Side-chain replacements in a nanobody against an Arm DNA-binding domain

Our target is an Arm DNA-binding domain-containing protein from Pseudomonadota.

Target sequence: MLNDAKLRGAKPRDKAYKLTDSHRLYLEVKPSGGKLWRWNYSYDGKQKSMNFGIYPMVSLLDARTKRDEAYAVLC

Starting nanobody, numbered sequentially along the chain: QVQLVESGGGLVQPGGSLRLSCAASGIDISINSMGWYRQAPGKQRELVARSLVSGSTEYADSVKGRFTISRDNDKSTVYLQMNSLKPEDTAVYYCNIWYINRRLNSALDSWGQGTQVTVSS

A model of the two together, with the target as the first chain:
């Protein structure tokens, strides 16, 4: 489970890496320092990934809300 | 082309009330989550209230009991009733809607232009 301290404190590295929340939601931290919310899901038997926007404009609460509502619509 | 137009902002004394409106076009608000955010000078934009597709509502702790979000789906409009206003409520208030675009594989956000609320004696 993520919290704001982990999100704000996440520093860029040489390669992109993930900070995982629950239910396949994660924050991708890019080498540029950009922090992008992504959500992994299955649809029609295919694995897909959805962009939920950029932290901090999209907060942890916002991203979790997007995940739950996207799951209800798509799954 | 989703468009959101806020109105109802203005100058009000502490303890007063305002009702903000957000008219949406180009989208069916009955199947999309909508919310109100605000940004004071020098601060980050913050959630004020959100109306979820499920029918649930969420409020920032600082506005609970004073602000109420509501919808009129027939008019494609979302409202924010603001009672017992305080100087710290002074900000530009933005309407937000988010929606899934399956071709872009994204949950996109659209924002209004903002409406200024000033609470001052």

All the structures and binding effects we discuss are computed, and none is measured.

1. Swapped into the starting design, our current lead, S33Q and R50G are predicted to impair binding. In the lead, Ser33 of CDR1 hydrogen-bonds to the target's Glu69, and Arg50 of CDR2 forms a salt bridge with its Asp62. Glycine cannot make that bridge, and glutamine may be too long for serine's place. The variant has no reliable pose, and we cannot separate the two effects.

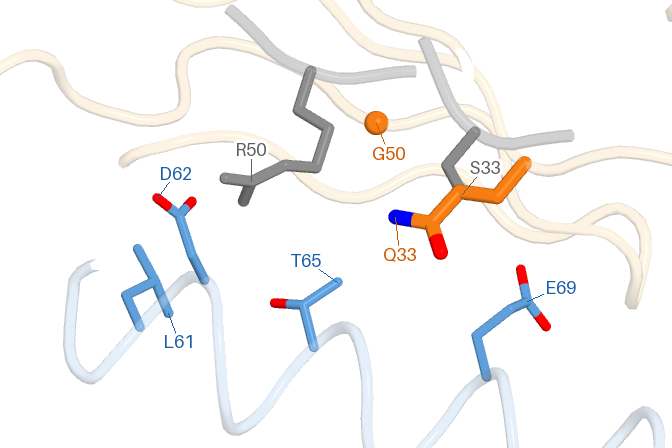
S33Q and R50G near target Leu61, Asp62, Thr65 and Glu69, with old side chains gray, new ones orange and target residues blue. Each close-up shows one of several predicted models, with close polar atoms joined by dashes; the description keeps to bonds found in a majority of the models.

2. The binder bearing I100E is predicted to underperform the current lead by a wide margin. Ile100, in CDR3, rests against the target's Met50, Ala70, Val73 and Leu74, all nonpolar. We get no trustworthy pose for glutamate, but burying a charge in such a greasy patch is probably costly.

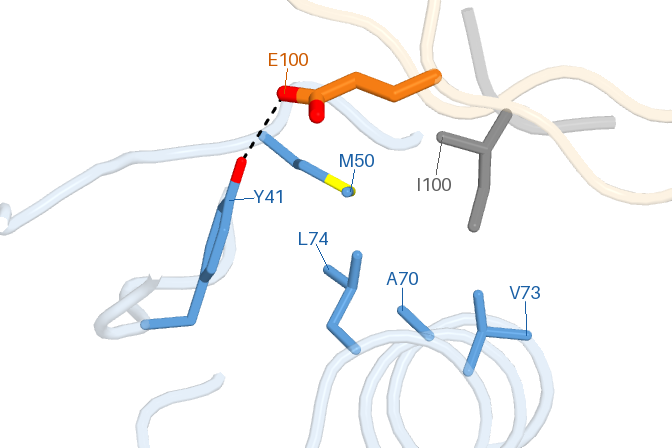
I100E with target Tyr41, Met50, Ala70, Val73 and Leu74.

3. Against the target, the S106N and D109W variant performs worse in the prediction than the current lead. In CDR3, Ser106 only grazes the target's Met50 and Asn51, while Asp109 forms a salt bridge with its Lys66. Tryptophan gives up that charge pair, a plausible cause, though the pose is uncertain and Asn106 may contribute.

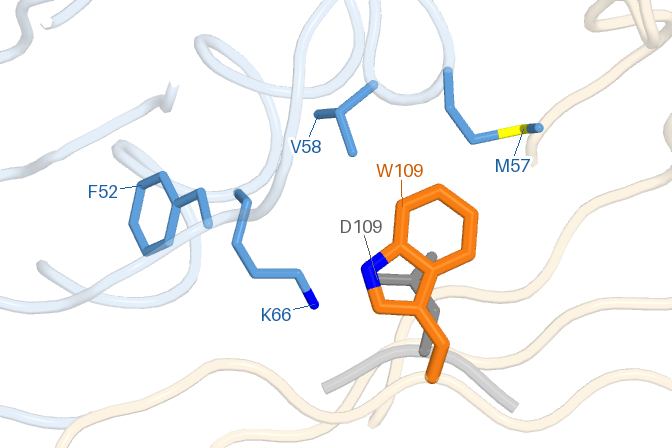
D109W with target Phe52, Met57, Val58 and Lys66.

4. Introduced together, R50K and R102E weaken predicted binding. Lysine keeps the charge that the binder's Arg50 offers to target Asp62, but with less reach. Arg102, in CDR3, lies against the target's Tyr43 and Leu74 and hydrogen-bonds to the tyrosine; glutamate shortens it and reverses its charge. No dependable pose emerges, and either replacement could be responsible.

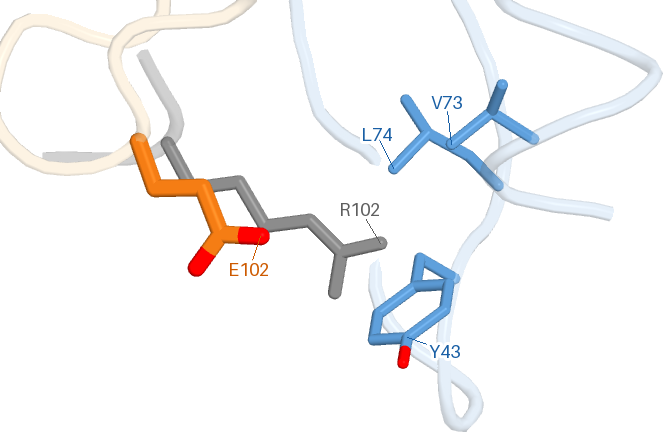
R102E with target Tyr43, Val73 and Leu74.

5. The binder bearing W98R and S106A is expected to perform like the current lead, so we keep neither replacement. Trp98, in CDR3, leans on the target's Lys66 and Glu69 and hydrogen-bonds to the latter. Arginine instead lies along Asp62 and Lys66, forming a salt bridge with the first but bringing like charge near the second. Ala106 makes as little contact as serine did. The binder's Asn105 gains packing on target Met50, while Arg50 loses its bridge and Val53 its backbone hydrogen bond to Glu69. Gains and losses seem to cancel.

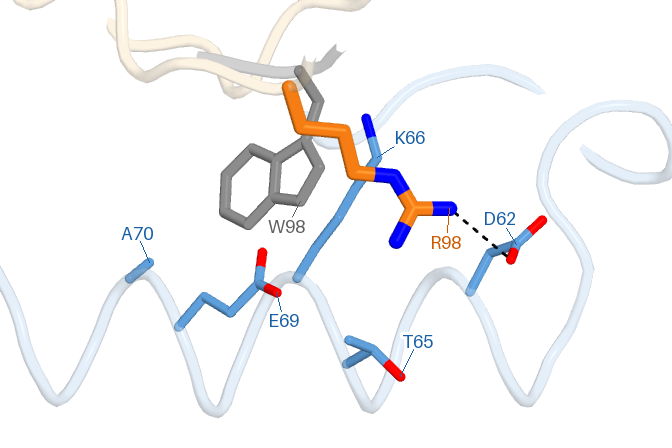
W98R with target Asp62, Thr65, Lys66, Glu69 and Ala70.

6. The I100V and S106M variant is predicted to fare worse than the current lead. Valine offers one carbon fewer to the nonpolar target patch under Ile100, and methionine adds bulk where Ser106 hardly meets the target. Looser packing or crowding could explain this, but the pose is too uncertain to tell.

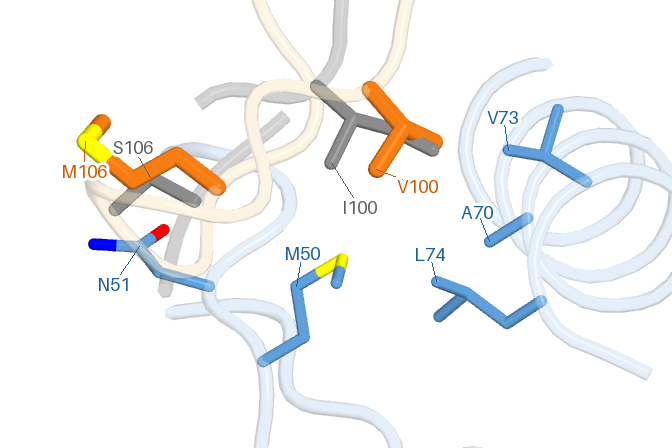
I100V and S106M with target Met50, Asn51, Ala70, Val73 and Leu74.

7. Swapped into the current lead, W98F and S106V impair modelled binding. Phenylalanine covers less surface than Trp98 and lacks the ring NH for a hydrogen bond to target Glu69. Valine puts a branched side chain at the lightly engaged binder position 106. With no convincing pose, we cannot blame either alone.

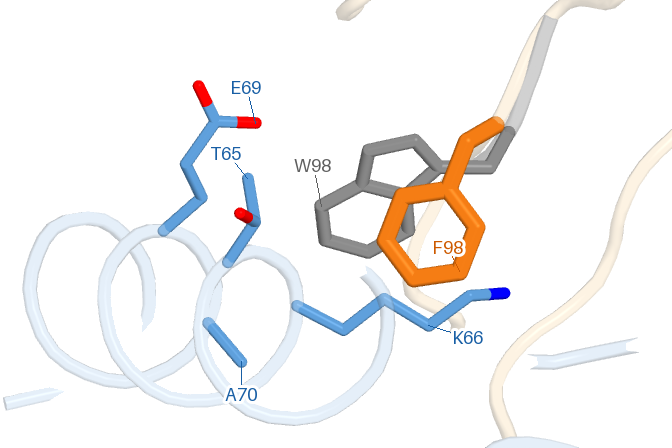
W98F, laid onto the earlier design's pose, with target Thr65, Lys66, Glu69 and Ala70.

8. The binder bearing Y99H is predicted to outperform the current lead by a wide margin, and takes its place. Neither tyrosine nor histidine at this CDR3 position touches the target consistently. Elsewhere, the binder's Ser54 gains backbone and side-chain hydrogen bonds to target Glu69, and Ile100 gains packing on it. Trp98 loses its hydrogen bond to Glu69, and Ile100 its contact with Val73. Histidine may change how the loop sits, but these contacts do not readily explain so large an effect.

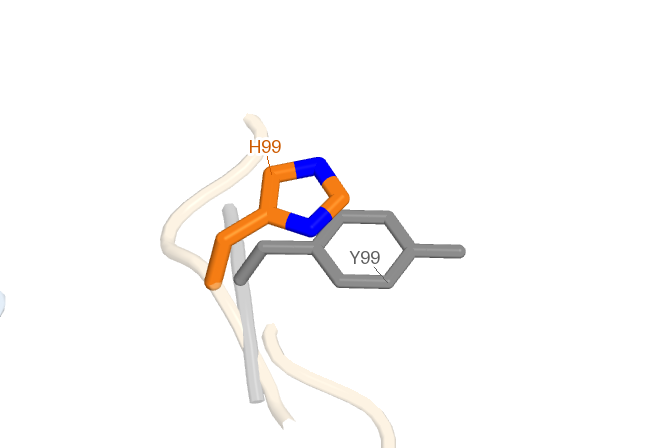
Y99H, with no target residue close enough to be drawn.

9. Against the target, the S54E variant is computed to perform worse than the current lead. Ser54, in CDR2, gives up its hydrogen bonds to target Glu69, and the new glutamate sets one negative charge beside another. The binder's Trp98 also slips off Glu69, and Ile100 off Leu74. Repulsion is the likely explanation.

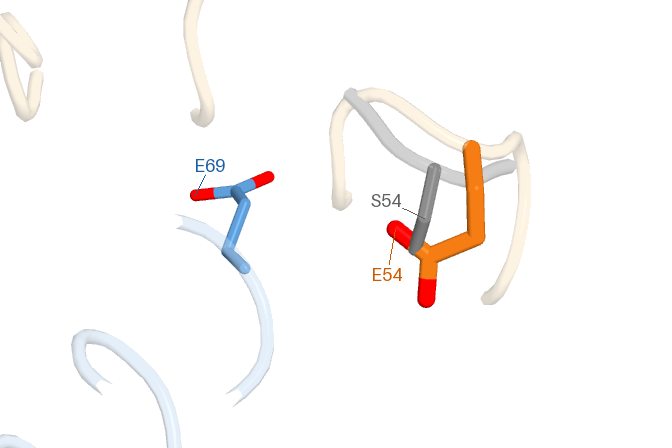
S54E with target Glu69.

10. Placed in the current lead, E58K does not appreciably alter predicted binding, and we set it aside. Glu58, in CDR2, just brushes the target's Thr65, whereas lysine packs against it and donates a hydrogen bond. The binder's Trp98 gains contact with Asp62, but Arg50 loses its salt bridge there, and both Arg50 and Leu52 leave Thr65. It looks like an even trade.

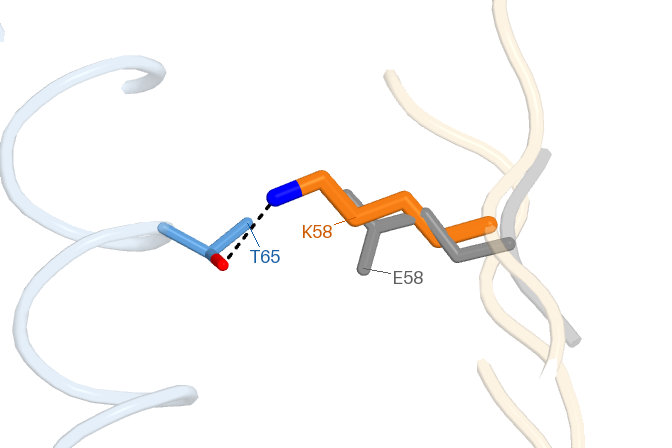
E58K with target Thr65.

11. The binder bearing V53S and A107M outperforms the current lead in the prediction, and we carry both forward. In CDR2, Ser53 keeps valine's backbone hydrogen bond to target Glu69 and adds another through its hydroxyl. In CDR3, Met107 keeps alanine's backbone bonds to the target's Asn51 and Lys66, and extends its packing from Phe52 to Lys66, Glu69 and Ala70, apparently filling space between strand and helix. The binder's Trp98 gains Asp62 and Ile100 regains Val73, while Arg50 loses its bridge and, with Leu52, its contact with Thr65. Either replacement, or both, could supply the benefit.

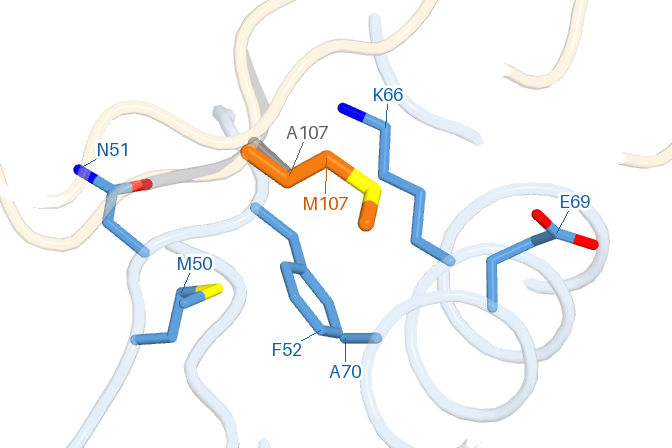
A107M with target Met50, Asn51, Phe52, Lys66, Glu69 and Ala70.

12. The W98D and R102I variant is predicted to perform far worse than the current lead. The binder's Trp98 now spans the target's Asp62, Thr65, Lys66 and Glu69, while Arg102 only skims Tyr43 and Leu74. We suspect the aspartate, which removes a broad ring and adds negative charge near two acids, but there is no reliable pose and Ile102 is not cleared.

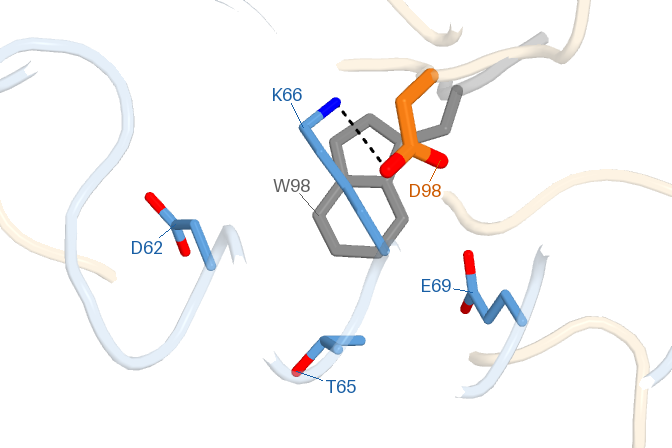
W98D with target Asp62, Thr65, Lys66 and Glu69.

13. Swapped into the current lead, R102F leaves expected binding about the same, and is not kept. Phenylalanine turns arginine's glancing contact into packing on the target's Tyr41, Met50, Val73 and Leu74. The binder's Leu108 gains Asn51 and Phe52, while Met107 loses Ala70. An aromatic ring suits these neighbours, yet the added contact brings no clear benefit.

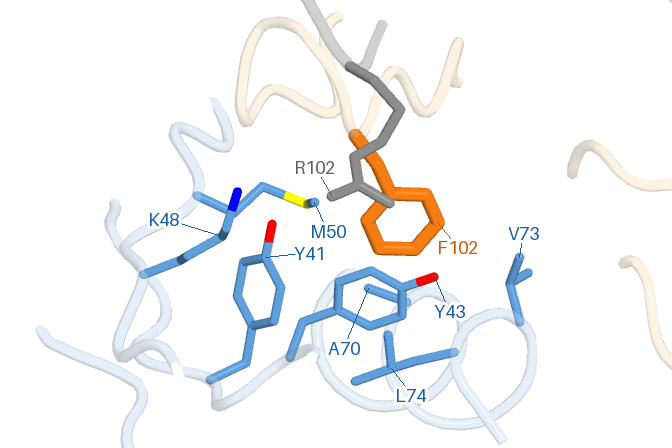
R102F with target Tyr41, Tyr43, Lys48, Met50, Ala70, Val73 and Leu74.

14. The binder bearing E58K and S106A is predicted to outperform the current lead, and succeeds it. Lys58 hydrogen-bonds to target Thr65, which glutamate scarcely reached, and Ala106 settles against target Asn51, which serine only grazed. Both replacements have appeared in neutral variants, lysine alone and alanine alongside W98R. The gain may therefore depend on their pairing or on the changes made since.

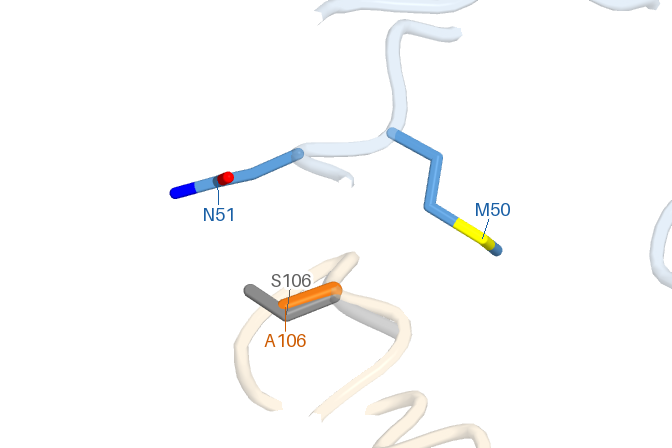
S106A with target Met50 and Asn51.

15. Against the target, the W98S variant performs worse in the model than the current lead. Serine hydrogen-bonds to target Lys66 but abandons tryptophan's packing along the helix. The binder's Leu47 picks up Leu61, and Arg50 and Lys58 pack on Thr65. However, Lys58 loses its hydrogen bond, Ala106 its contact with Asn51, and Met107 its backbone bond to Lys66. A small polar group seems a poor substitute for the ring.

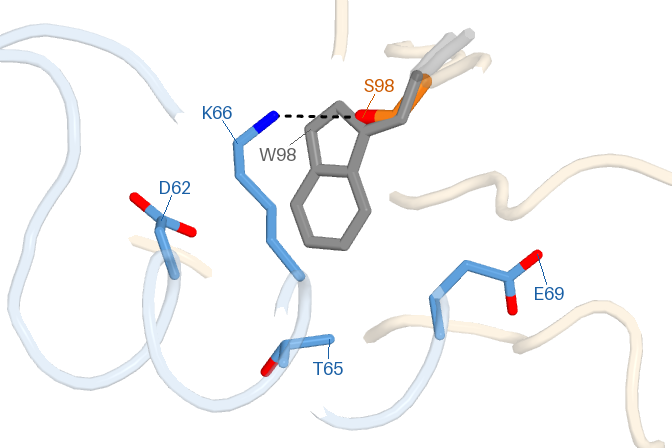
W98S with target Asp62, Thr65, Lys66 and Glu69.

16. Added to the current lead, S33N and N105D sharply impair predicted binding. The binder's Ser33 sits against target Glu69, and its CDR3 residue Asn105 hydrogen-bonds to target Tyr41 and pairs backbone to backbone with Asn51. Asparagine could crowd the first site, while aspartate trades an amide that can donate hydrogen bonds for a charge. Lacking a credible pose, we cannot divide the loss between them.

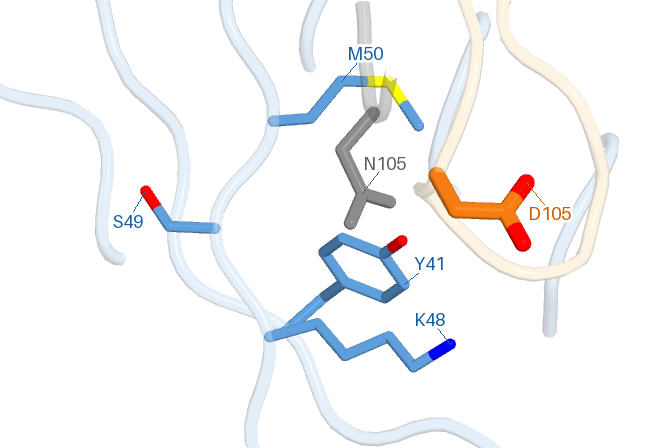
N105D, laid onto the earlier design's pose, with target Tyr41, Lys48, Ser49 and Met50.

17. The binder bearing W98E is expected to fall far short of the current lead. Glutamate packs on target Lys66 and forms a salt bridge with it, but gives up tryptophan's contacts with Asp62, Thr65 and Glu69. Although the binder's Ile100 gains Leu74, its framework Tyr37 loses packing on Asp62, and Ser53 and Met107 lose their backbone bonds to Glu69 and Lys66. The bridge apparently cannot pay for the lost surface and for an acid placed near two others.

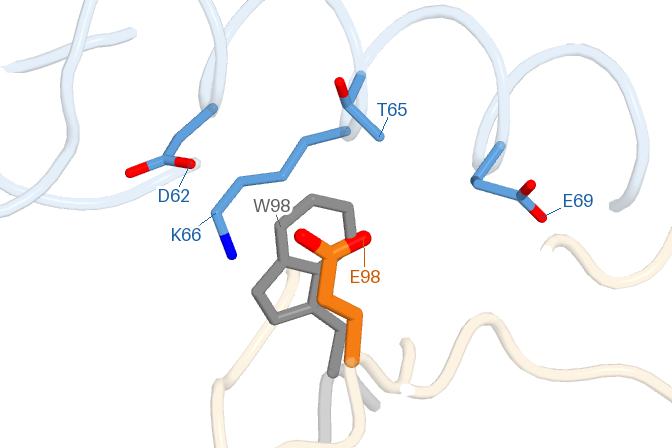
W98E with target Asp62, Thr65, Lys66 and Glu69.

18. The K58Y variant is predicted to perform on par with the current lead, which we retain. The binder exchanges lysine's hydrogen bond to target Thr65 for tyrosine's packing on Leu61, and the two contacts seem to be worth about the same.

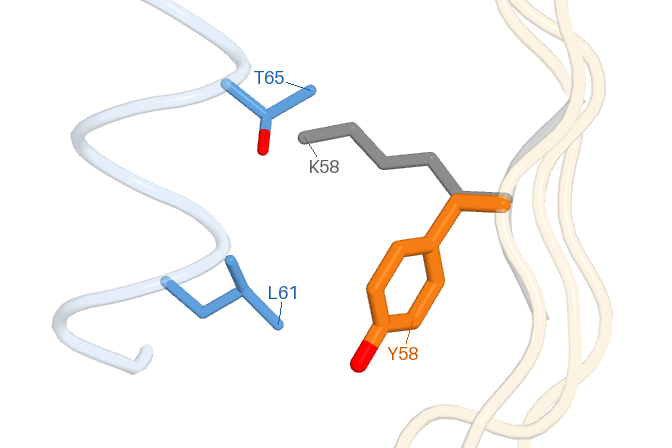
K58Y with target Leu61 and Thr65.

Our best design overall is variant 14, carrying V53S, E58K, Y99H, S106A and A107M. It has a confidently modelled interface and is predicted to bind far better than the starting nanobody.

Final sequence: QVQLVESGGGLVQPGGSLRLSCAASGIDISINSMGWYRQAPGKQRELVARSLSSGSTKYADSVKGRFTISRDNDKSTVYLQMNSLKPEDTAVYYCNIWHINRRLNAMLDSWGQGTQVTVSS

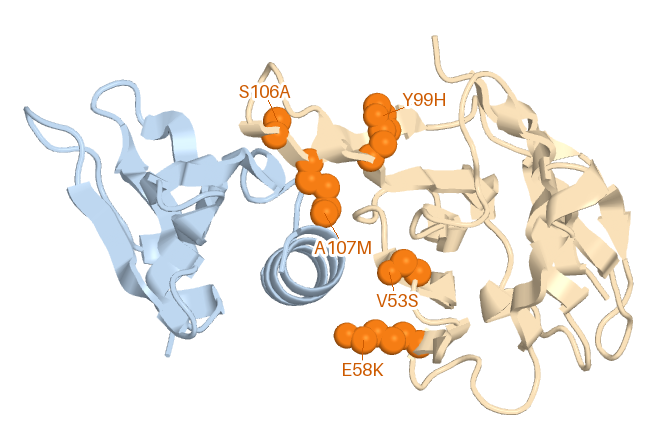
The whole final complex, with the target pale blue, the binder pale orange and the side chains that differ from the start as orange spheres.

So what does this target want? The predictions favor a binder that covers its helix and pairs with the neighbouring strand. On the helix, they favor a large side chain at binder position 98, with tryptophan spanning target Asp62 to Glu69, though arginine is tolerated alongside S106A. They favor isoleucine at 100 for the nonpolar patch of target Met50, Ala70 and Val73. Along the strand, the best design has Asn105 and Met107 pairing their backbones with target Asn51, a small Ala106 between them, and the methionine reaching back to the helix.

Around this core, the predictions favor small hydrogen-bond donors near target Glu69, namely the binder's Ser53 and Ser54. The best design also keeps Ser33 and Leu52 against Glu69, Tyr37 bonded to Asp62, and Asp109 paired with Lys66. Histidine at binder position 99 is strongly favored despite making no steady contact, while positions 58 and 102 accept either a basic or an aromatic side chain.

The predictions argue against acids at binder positions 54, 98 and 100, and against shrinking Trp98 to serine, even when the replacement makes a new polar contact. They also suggest caution over changing Ser33, Asn105 or Asp109, although that evidence comes only from paired replacements.